A tryptophan on one of the target's strands marks one end of this site, which runs from there across a hydrophobic, arginine-flanked surface formed largely by helices. The target is a DUF4878 domain-containing protein from a Solirubrobacterales bacterium, and the binder is an 85-residue helical minibinder.

Target sequence: MFSSVDKAMADGDFAGACARFSSHQQATIVAGANRAGIKVTACAGALSTLIKRTGITRAQLAQTFGGGAAPKVQAVSVHGNQATVTYTTSTQGRKYTETDALVRESGQWKADRVVKRDPSG

Starting binder: NEVIEEAEELIKFKKKLKLFLKGLMIILKDNPKKLTKKQKKILKKLLELAISLFNIVFNMGDDDDEKEFKEIKKELEEEEEEEEN

All structures and outcomes are computed, so each verdict comes from a prediction and not an experiment. The binder's first helix runs from the target's strands onto its helices, and the second lies against target residues from Q25 to R53. Residues below are the binder's unless marked as the target's. Each trial starts from the best design so far, the working design, and is compared with it.

Following F13Y+L46T, the binder is predicted to bind about as strongly as before. On helix 1, Y13 keeps target V5, F21 and F65, trades target M9 for R20, and hydrogen bonds to the backbone of target A17. On helix 2, the shorter T46 loses target T49. Neither replacement is kept.

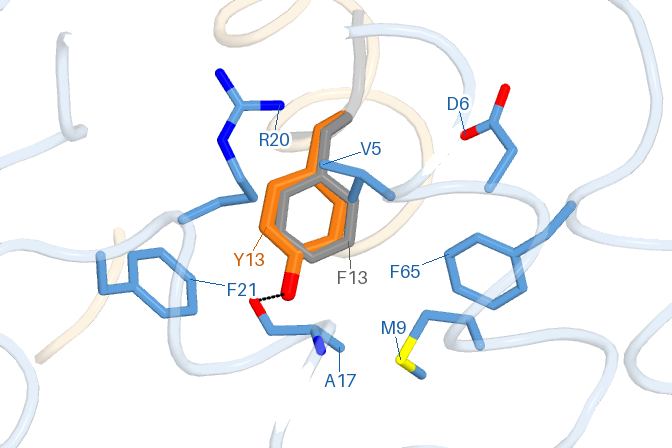
F13Y among target V5, M9, A17, R20, F21 and F65, with the old side chain gray, the new one orange and target residues blue. These views use one predicted model apiece and draw its polar contacts as dashes; a bond that most other predictions lack is treated as absent in the text.

With A7V+L24I+L28E+I56T, the binder likely ranks below the working design. Beforehand, A7 rests on target V85, L24 on target L50 and T54, and I56 on target T28 and I29, while L28 has no steady partner. The variant cannot be placed reliably, so the cause stays open.

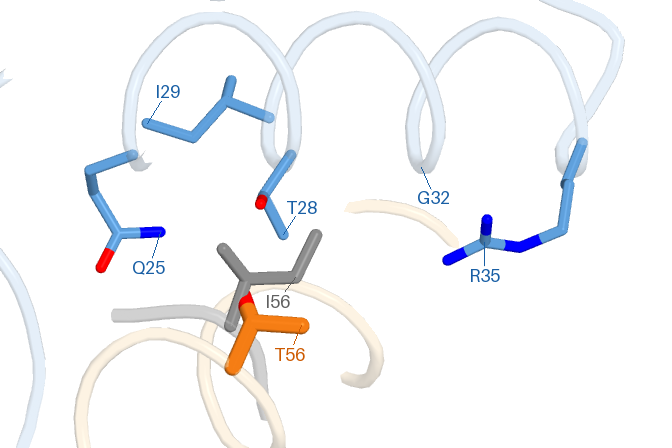
I56T beside target Q25, T28 and I29.

The predicted effect of E6D is favorable for binding. Near the start of helix 1, E6 simply lies against target W109. D6 keeps that contact, hydrogen bonds to the tryptophan's backbone and forms a salt bridge with target R20. Being one methylene shorter seems to put the carboxylate within reach of both partners. Nearby, E9 gains a hydrogen bond to the backbone of target V5. E6D enters the working design.

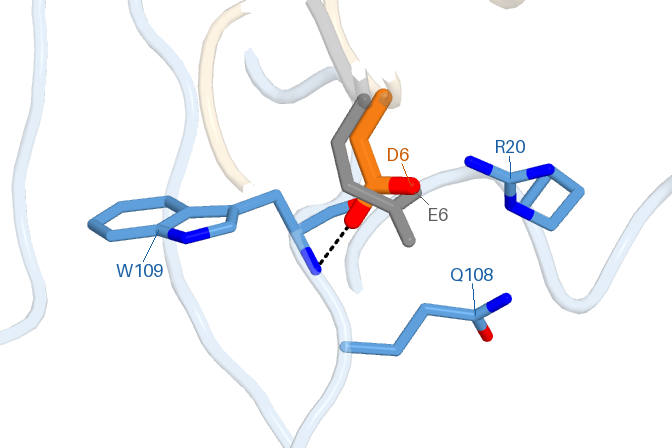
E6D with target R20, Q108 and W109.

E9D+L17D renders the binder far less potent in predicted binding. In the working design, E9 hydrogen bonds to target S4 and V5 and pairs with target R20, while L17 touches target F65. No dependable structure emerges for the variant. Burying a carboxylate beside that phenylalanine is plausibly costly, though shortening E9 may also matter.

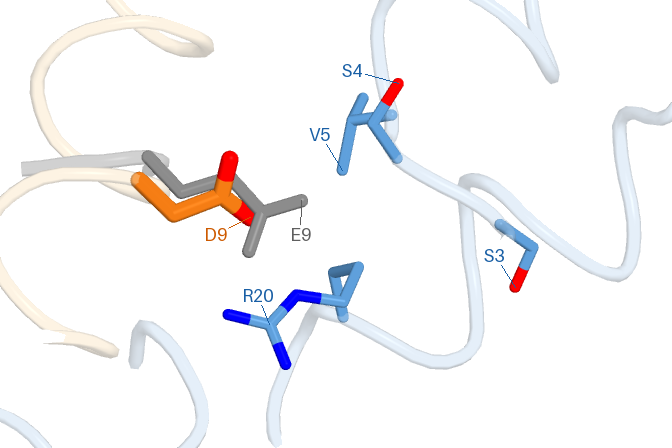
E9D near target S3, S4, V5 and R20.

Here L10E+I56V lowers predicted binding. E10 makes a salt bridge with target R20 but gives up the leucine's contact with target K110, and V56 no longer reaches target I29. The new charge pair apparently fails to repay the lost nonpolar packing, although the two replacements are not separated.

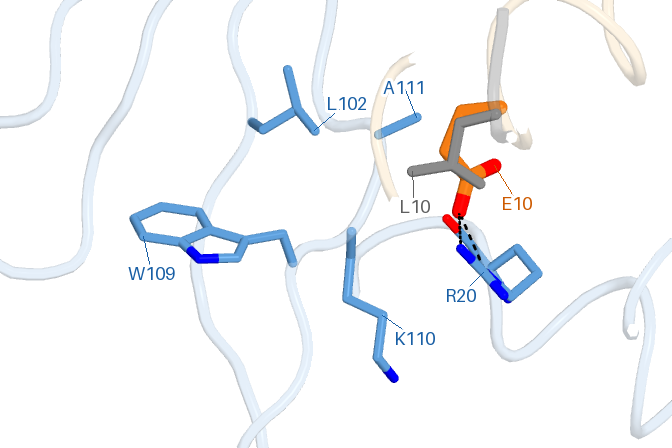
L10E among target R20, K110 and A111.

Following D6E+E8W+I11F+D65E, the binder is expected to bind far more weakly. This undoes the helpful aspartate and puts large rings where E8 meets target V73 and I11 fits against target P71 and Y87. D65, on helix 3, only grazes the target. Crowding may add to the cost of the reversal, but the new arrangement is too uncertain to tell.

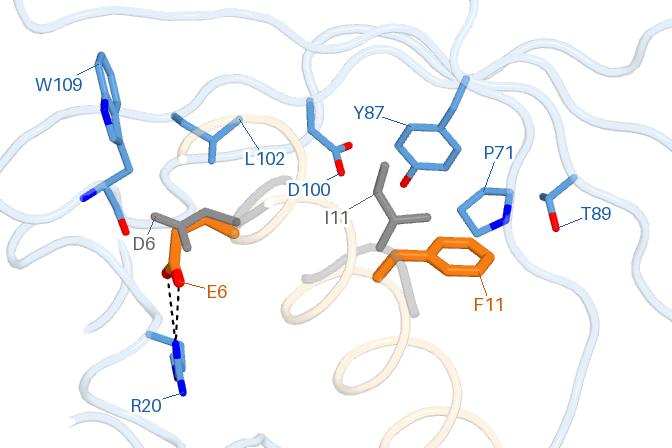
I11F and D6E with target R20, P71, Y87 and W109.

With L10I, the binder likely ranks alongside the working design. Isoleucine holds target K110 and A111 and lets go of target R20, against which D6 now packs. Some E8 and E9 contacts also drop away. The position seems to accept either branched hydrophobic side chain, and L10 stays.

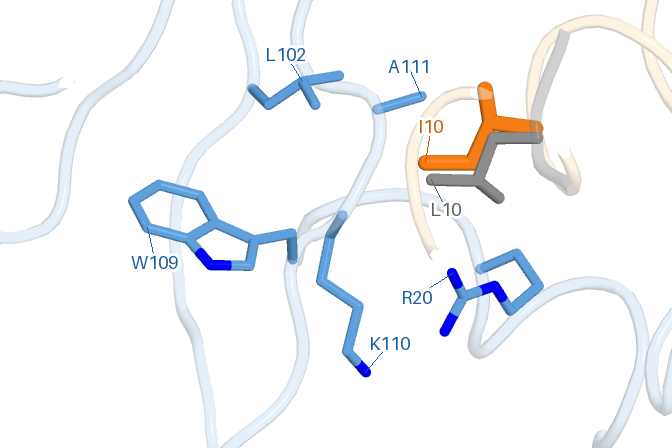
L10I beside target R20, K110 and A111.

For V3W+L46F, the computed effect on binding is unfavorable. V3 sits among target V76, V78 and W109, and L46 lies against target L50 and R53. Either aromatic replacement could be too bulky for its spot, but without a trustworthy pose that remains a guess.

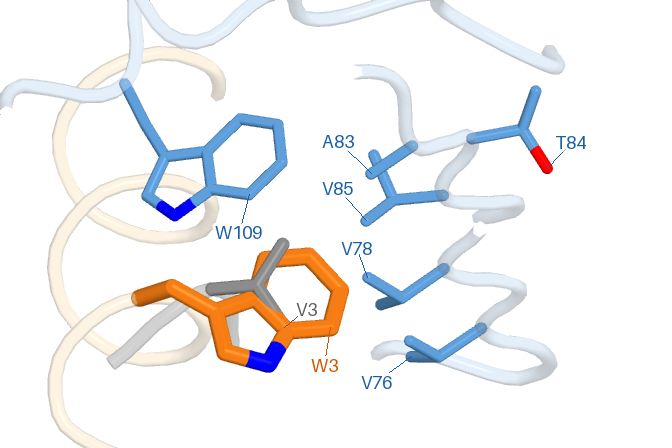
V3W among target V76, V78 and W109.

E9D+L10K+F13W+E68D leaves the binder far less potent in the prediction, with no reliable placement on the target. It shortens the hydrogen-bonding E9, puts a positive charge where L10 meets target R20 and K110, and enlarges the ring facing target F21 and F65. E68 has no regular contact to lose. Repulsion and crowding are both reasonable suspects.

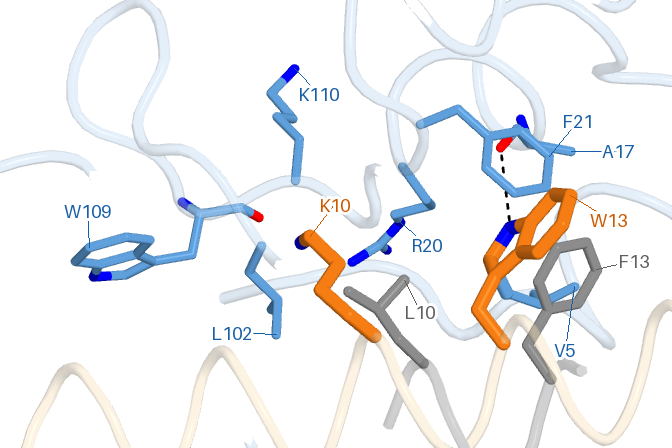
F13W and L10K with target V5, R20, F21 and K110.

Here L49F+I56N raises predicted binding. On helix 2, F49 keeps the leucine's contacts with target A33, I38, A46 and L50 and extends to target I29 and G32. Small glycine and alanine neighbors probably leave room for a ring. N56 loses target I29, which V57 picks up, but retains the backbone hydrogen bond to target Q25. Fuller packing is an attractive explanation, though the credit belongs to the pair. Both are carried forward.

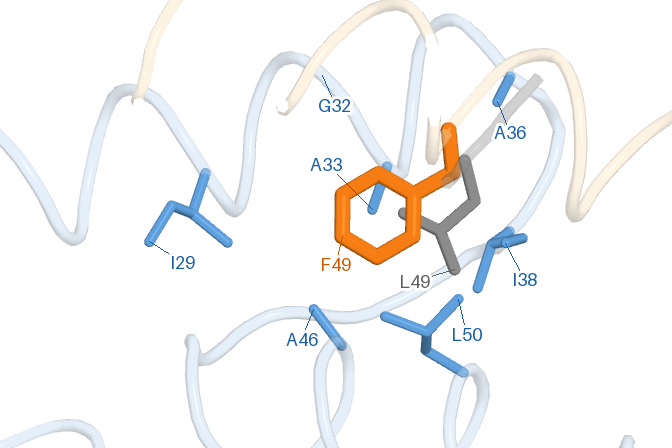
L49F among target I29, G32, A33, I38, A46 and L50.

Following M60G, modelled binding is about as strong as before. M60, in the loop after helix 2, only brushes target R117, and glycine makes no lasting contact. The side chain appears dispensable, but the working design is unchanged.

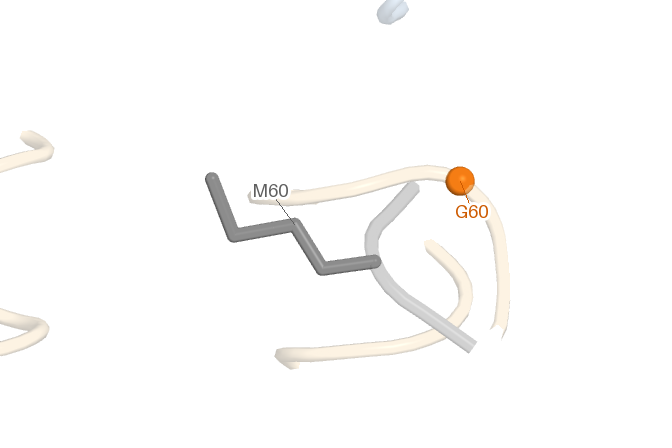
M60G, with the old binder laid onto the new pose and no target residue close enough to draw.

With K45E+G61P, the binder likely ranks level with the working design. Reversing the charge on helix 2 trades contact with target I38 for a salt bridge to target R53, while loop position 61 stays off the interface. Elsewhere K14 loses its salt bridge to target E98, so gains and losses may cancel. The pair is set aside.

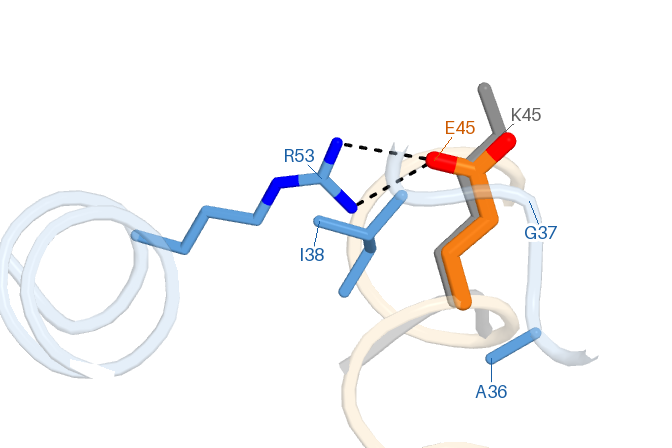
K45E near target G37, I38 and R53.

The predicted effect of A7W+N56Y+M60Q+D65R is unfavorable. W7 reaches beyond the alanine's partners to target P71, V73 and Y87 and hydrogen bonds to target D100, and Q60 settles against target R117. However, Y56 loses the hydrogen bond to target Q25, R65 loses the one to target Q92, and binder D6 no longer pairs with target R20. Wider contact in one place may come at the expense of polar pairings elsewhere.

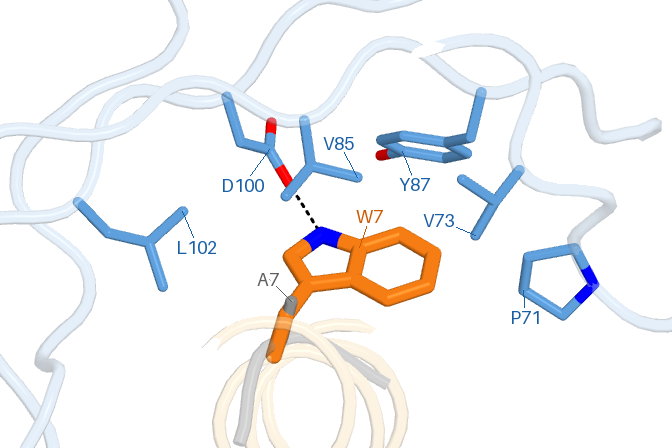
A7W among target P71, V73, V85, Y87 and D100.

E2S+K44I+K45E+M60G renders the binder more potent in predicted binding. E45 again pairs with target R53, and the I42 backbone hydrogen bonds to the same arginine. S2 skims target W109, while I44 and G60 have no steady partners. Since K45E and M60G each appear in an earlier neutral trial, the contacts do not explain why this combination helps. All four join the working design.

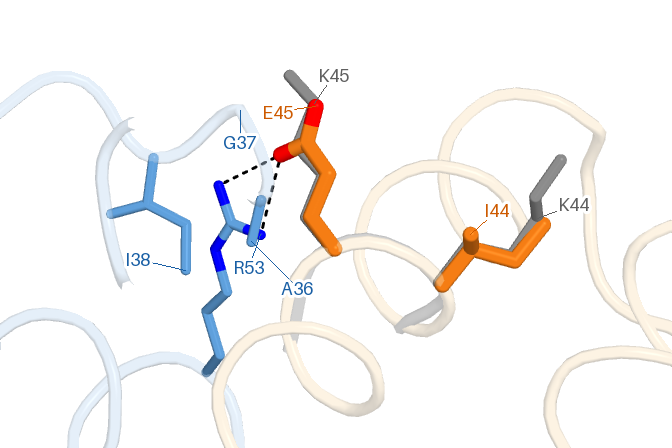
K45E and K44I with target A36, G37, I38 and R53.

Here L17M+F20L keeps predicted binding steady. M17 touches target F65 just as leucine does. L20 holds target I51 and I56 and exchanges target T54 and T64 for F65. This stretch of helix 1 seems to tolerate modest changes that keep it hydrophobic. Neither replacement is adopted.

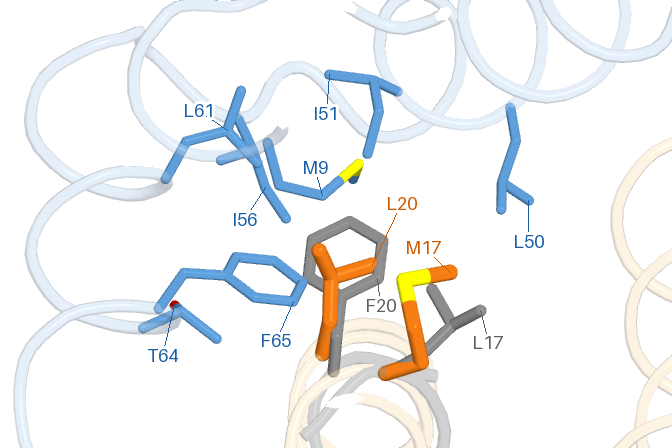
F20L and L17M near target I51, I56, T64 and F65.

Following N1F+F20W, the binder is predicted to bind more weakly. F1 loses a marginal contact with target W109, while W20 keeps all the phenylalanine's partners and adds target L50. The contacts alone do not account for the drop, though the larger ring may fit less comfortably.

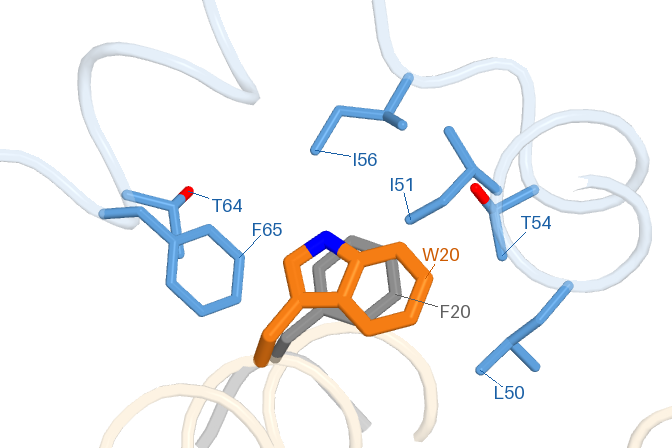
F20W among target L50, I51, T54, I56 and T64.

With V3T+F13M+S52A+N59M, the binder likely ranks far below the working design. The more polar T3 has only a faint hold on target V78 and W109, and nearby binder D6 loses both its salt bridge and its hydrogen bond. M13 swaps target M9 and F65 for R20, A52 stays on target G32, and M59 moves from target R117 to V114, V115 and K116. Loosening at the start of helix 1 is a plausible cause, but no replacement is isolated.

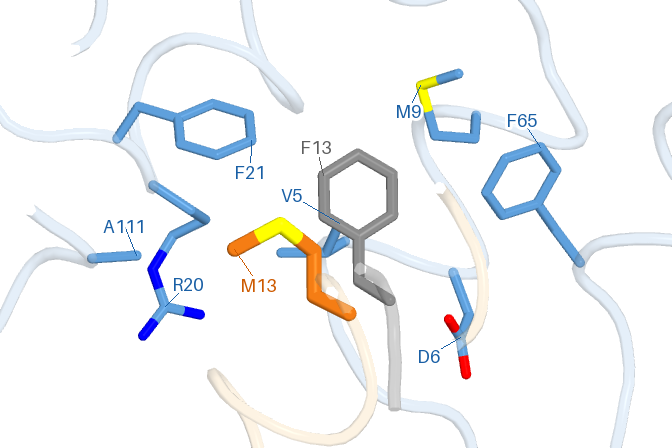
F13M beside target V5, M9, R20, F21 and F65.

For I11M+K18D+N56T+V57P, the computed effect is strongly unfavorable, and the variant has no dependable pose. The replacements alter I11 against target P71 and Y87, the hydrogen-bonding K18 at target T91, N56 at target Q25 and T28, and V57 against target F21 and I29. Proline lacks a backbone NH and could distort the end of helix 2. Any relief from removing the K18 charge near target R117 is apparently outweighed.

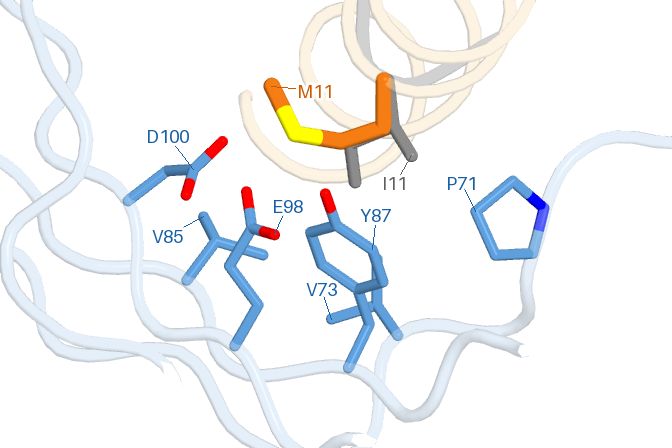
I11M among target P71, V73, V85 and Y87.

F13I+E80V makes the binder more potent in predicted binding. I13 keeps target V5 and moves from target M9, F21 and F65 to A17 and R20. L17 now reaches target M9, and K14 regains its salt bridge with target E98. Position 13 is the likelier contributor, since position 80 on helix 3 has no steady contact before or after. Smaller size alone may not suffice, given that methionine appears here in a much weaker variant. Both replacements are kept.

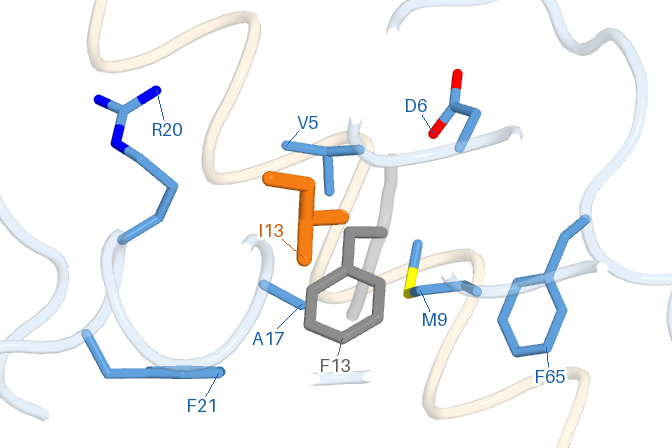
F13I among target V5, M9, A17, R20, F21 and F65.

The best design overall carries E2S+E6D+F13I+K44I+K45E+L49F+I56N+M60G+E80V. It has a confidently modelled interface and ranks far above the start in predicted binding.

Final binder: NSVIEDAEELIKIKKKLKLFLKGLMIILKDNPKKLTKKQKKILIELLEFAISLFNNVFNGGDDDDEKEFKEIKKELEEEVEEEEN

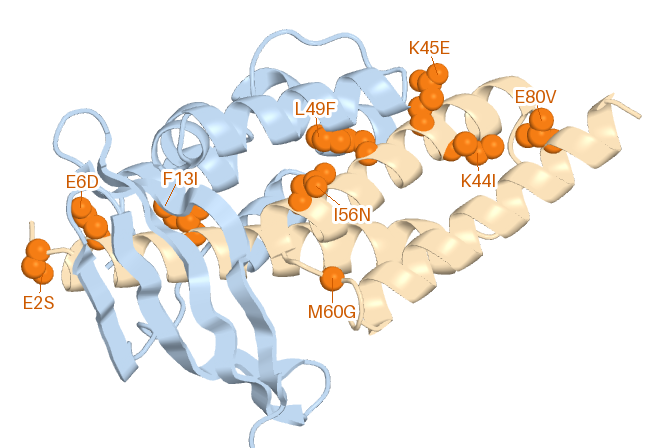
The whole final complex, with the target pale blue, the binder pale orange and side chains that differ from the start as orange spheres.

Against this target, the predictions favor two helices with hydrophobic faces and well-placed charges around them. On helix 1, the clearest preference is aspartate at position 6, engaging target R20 and the backbone of target W109. Compact nonpolar residues at 3, 7 and 11 cover the target's strands, and leucine or isoleucine suits 10. The best design has isoleucine at 13, while leucine or methionine at 17 and phenylalanine or leucine at 20 meet the patch around target F65. E9 pairs with target R20, K14 with target E98 and D100, and K16 with target D6, although neither lysine is ever varied.

On helix 2, the favored arrangement has phenylalanine at 49 between the target's helices, aliphatic residues at 46, 53 and 57, and a backbone hydrogen bond from 56 to target Q25. Glutamate at 45 pairs with target R53, though it has no demonstrated benefit alone.

The warnings are less certain because they come from combined replacements. The predictions disfavor designs with charges at 10 or 17, tryptophan at 3, 7, 8 or 20, a shortened acid at 9, or proline at 57.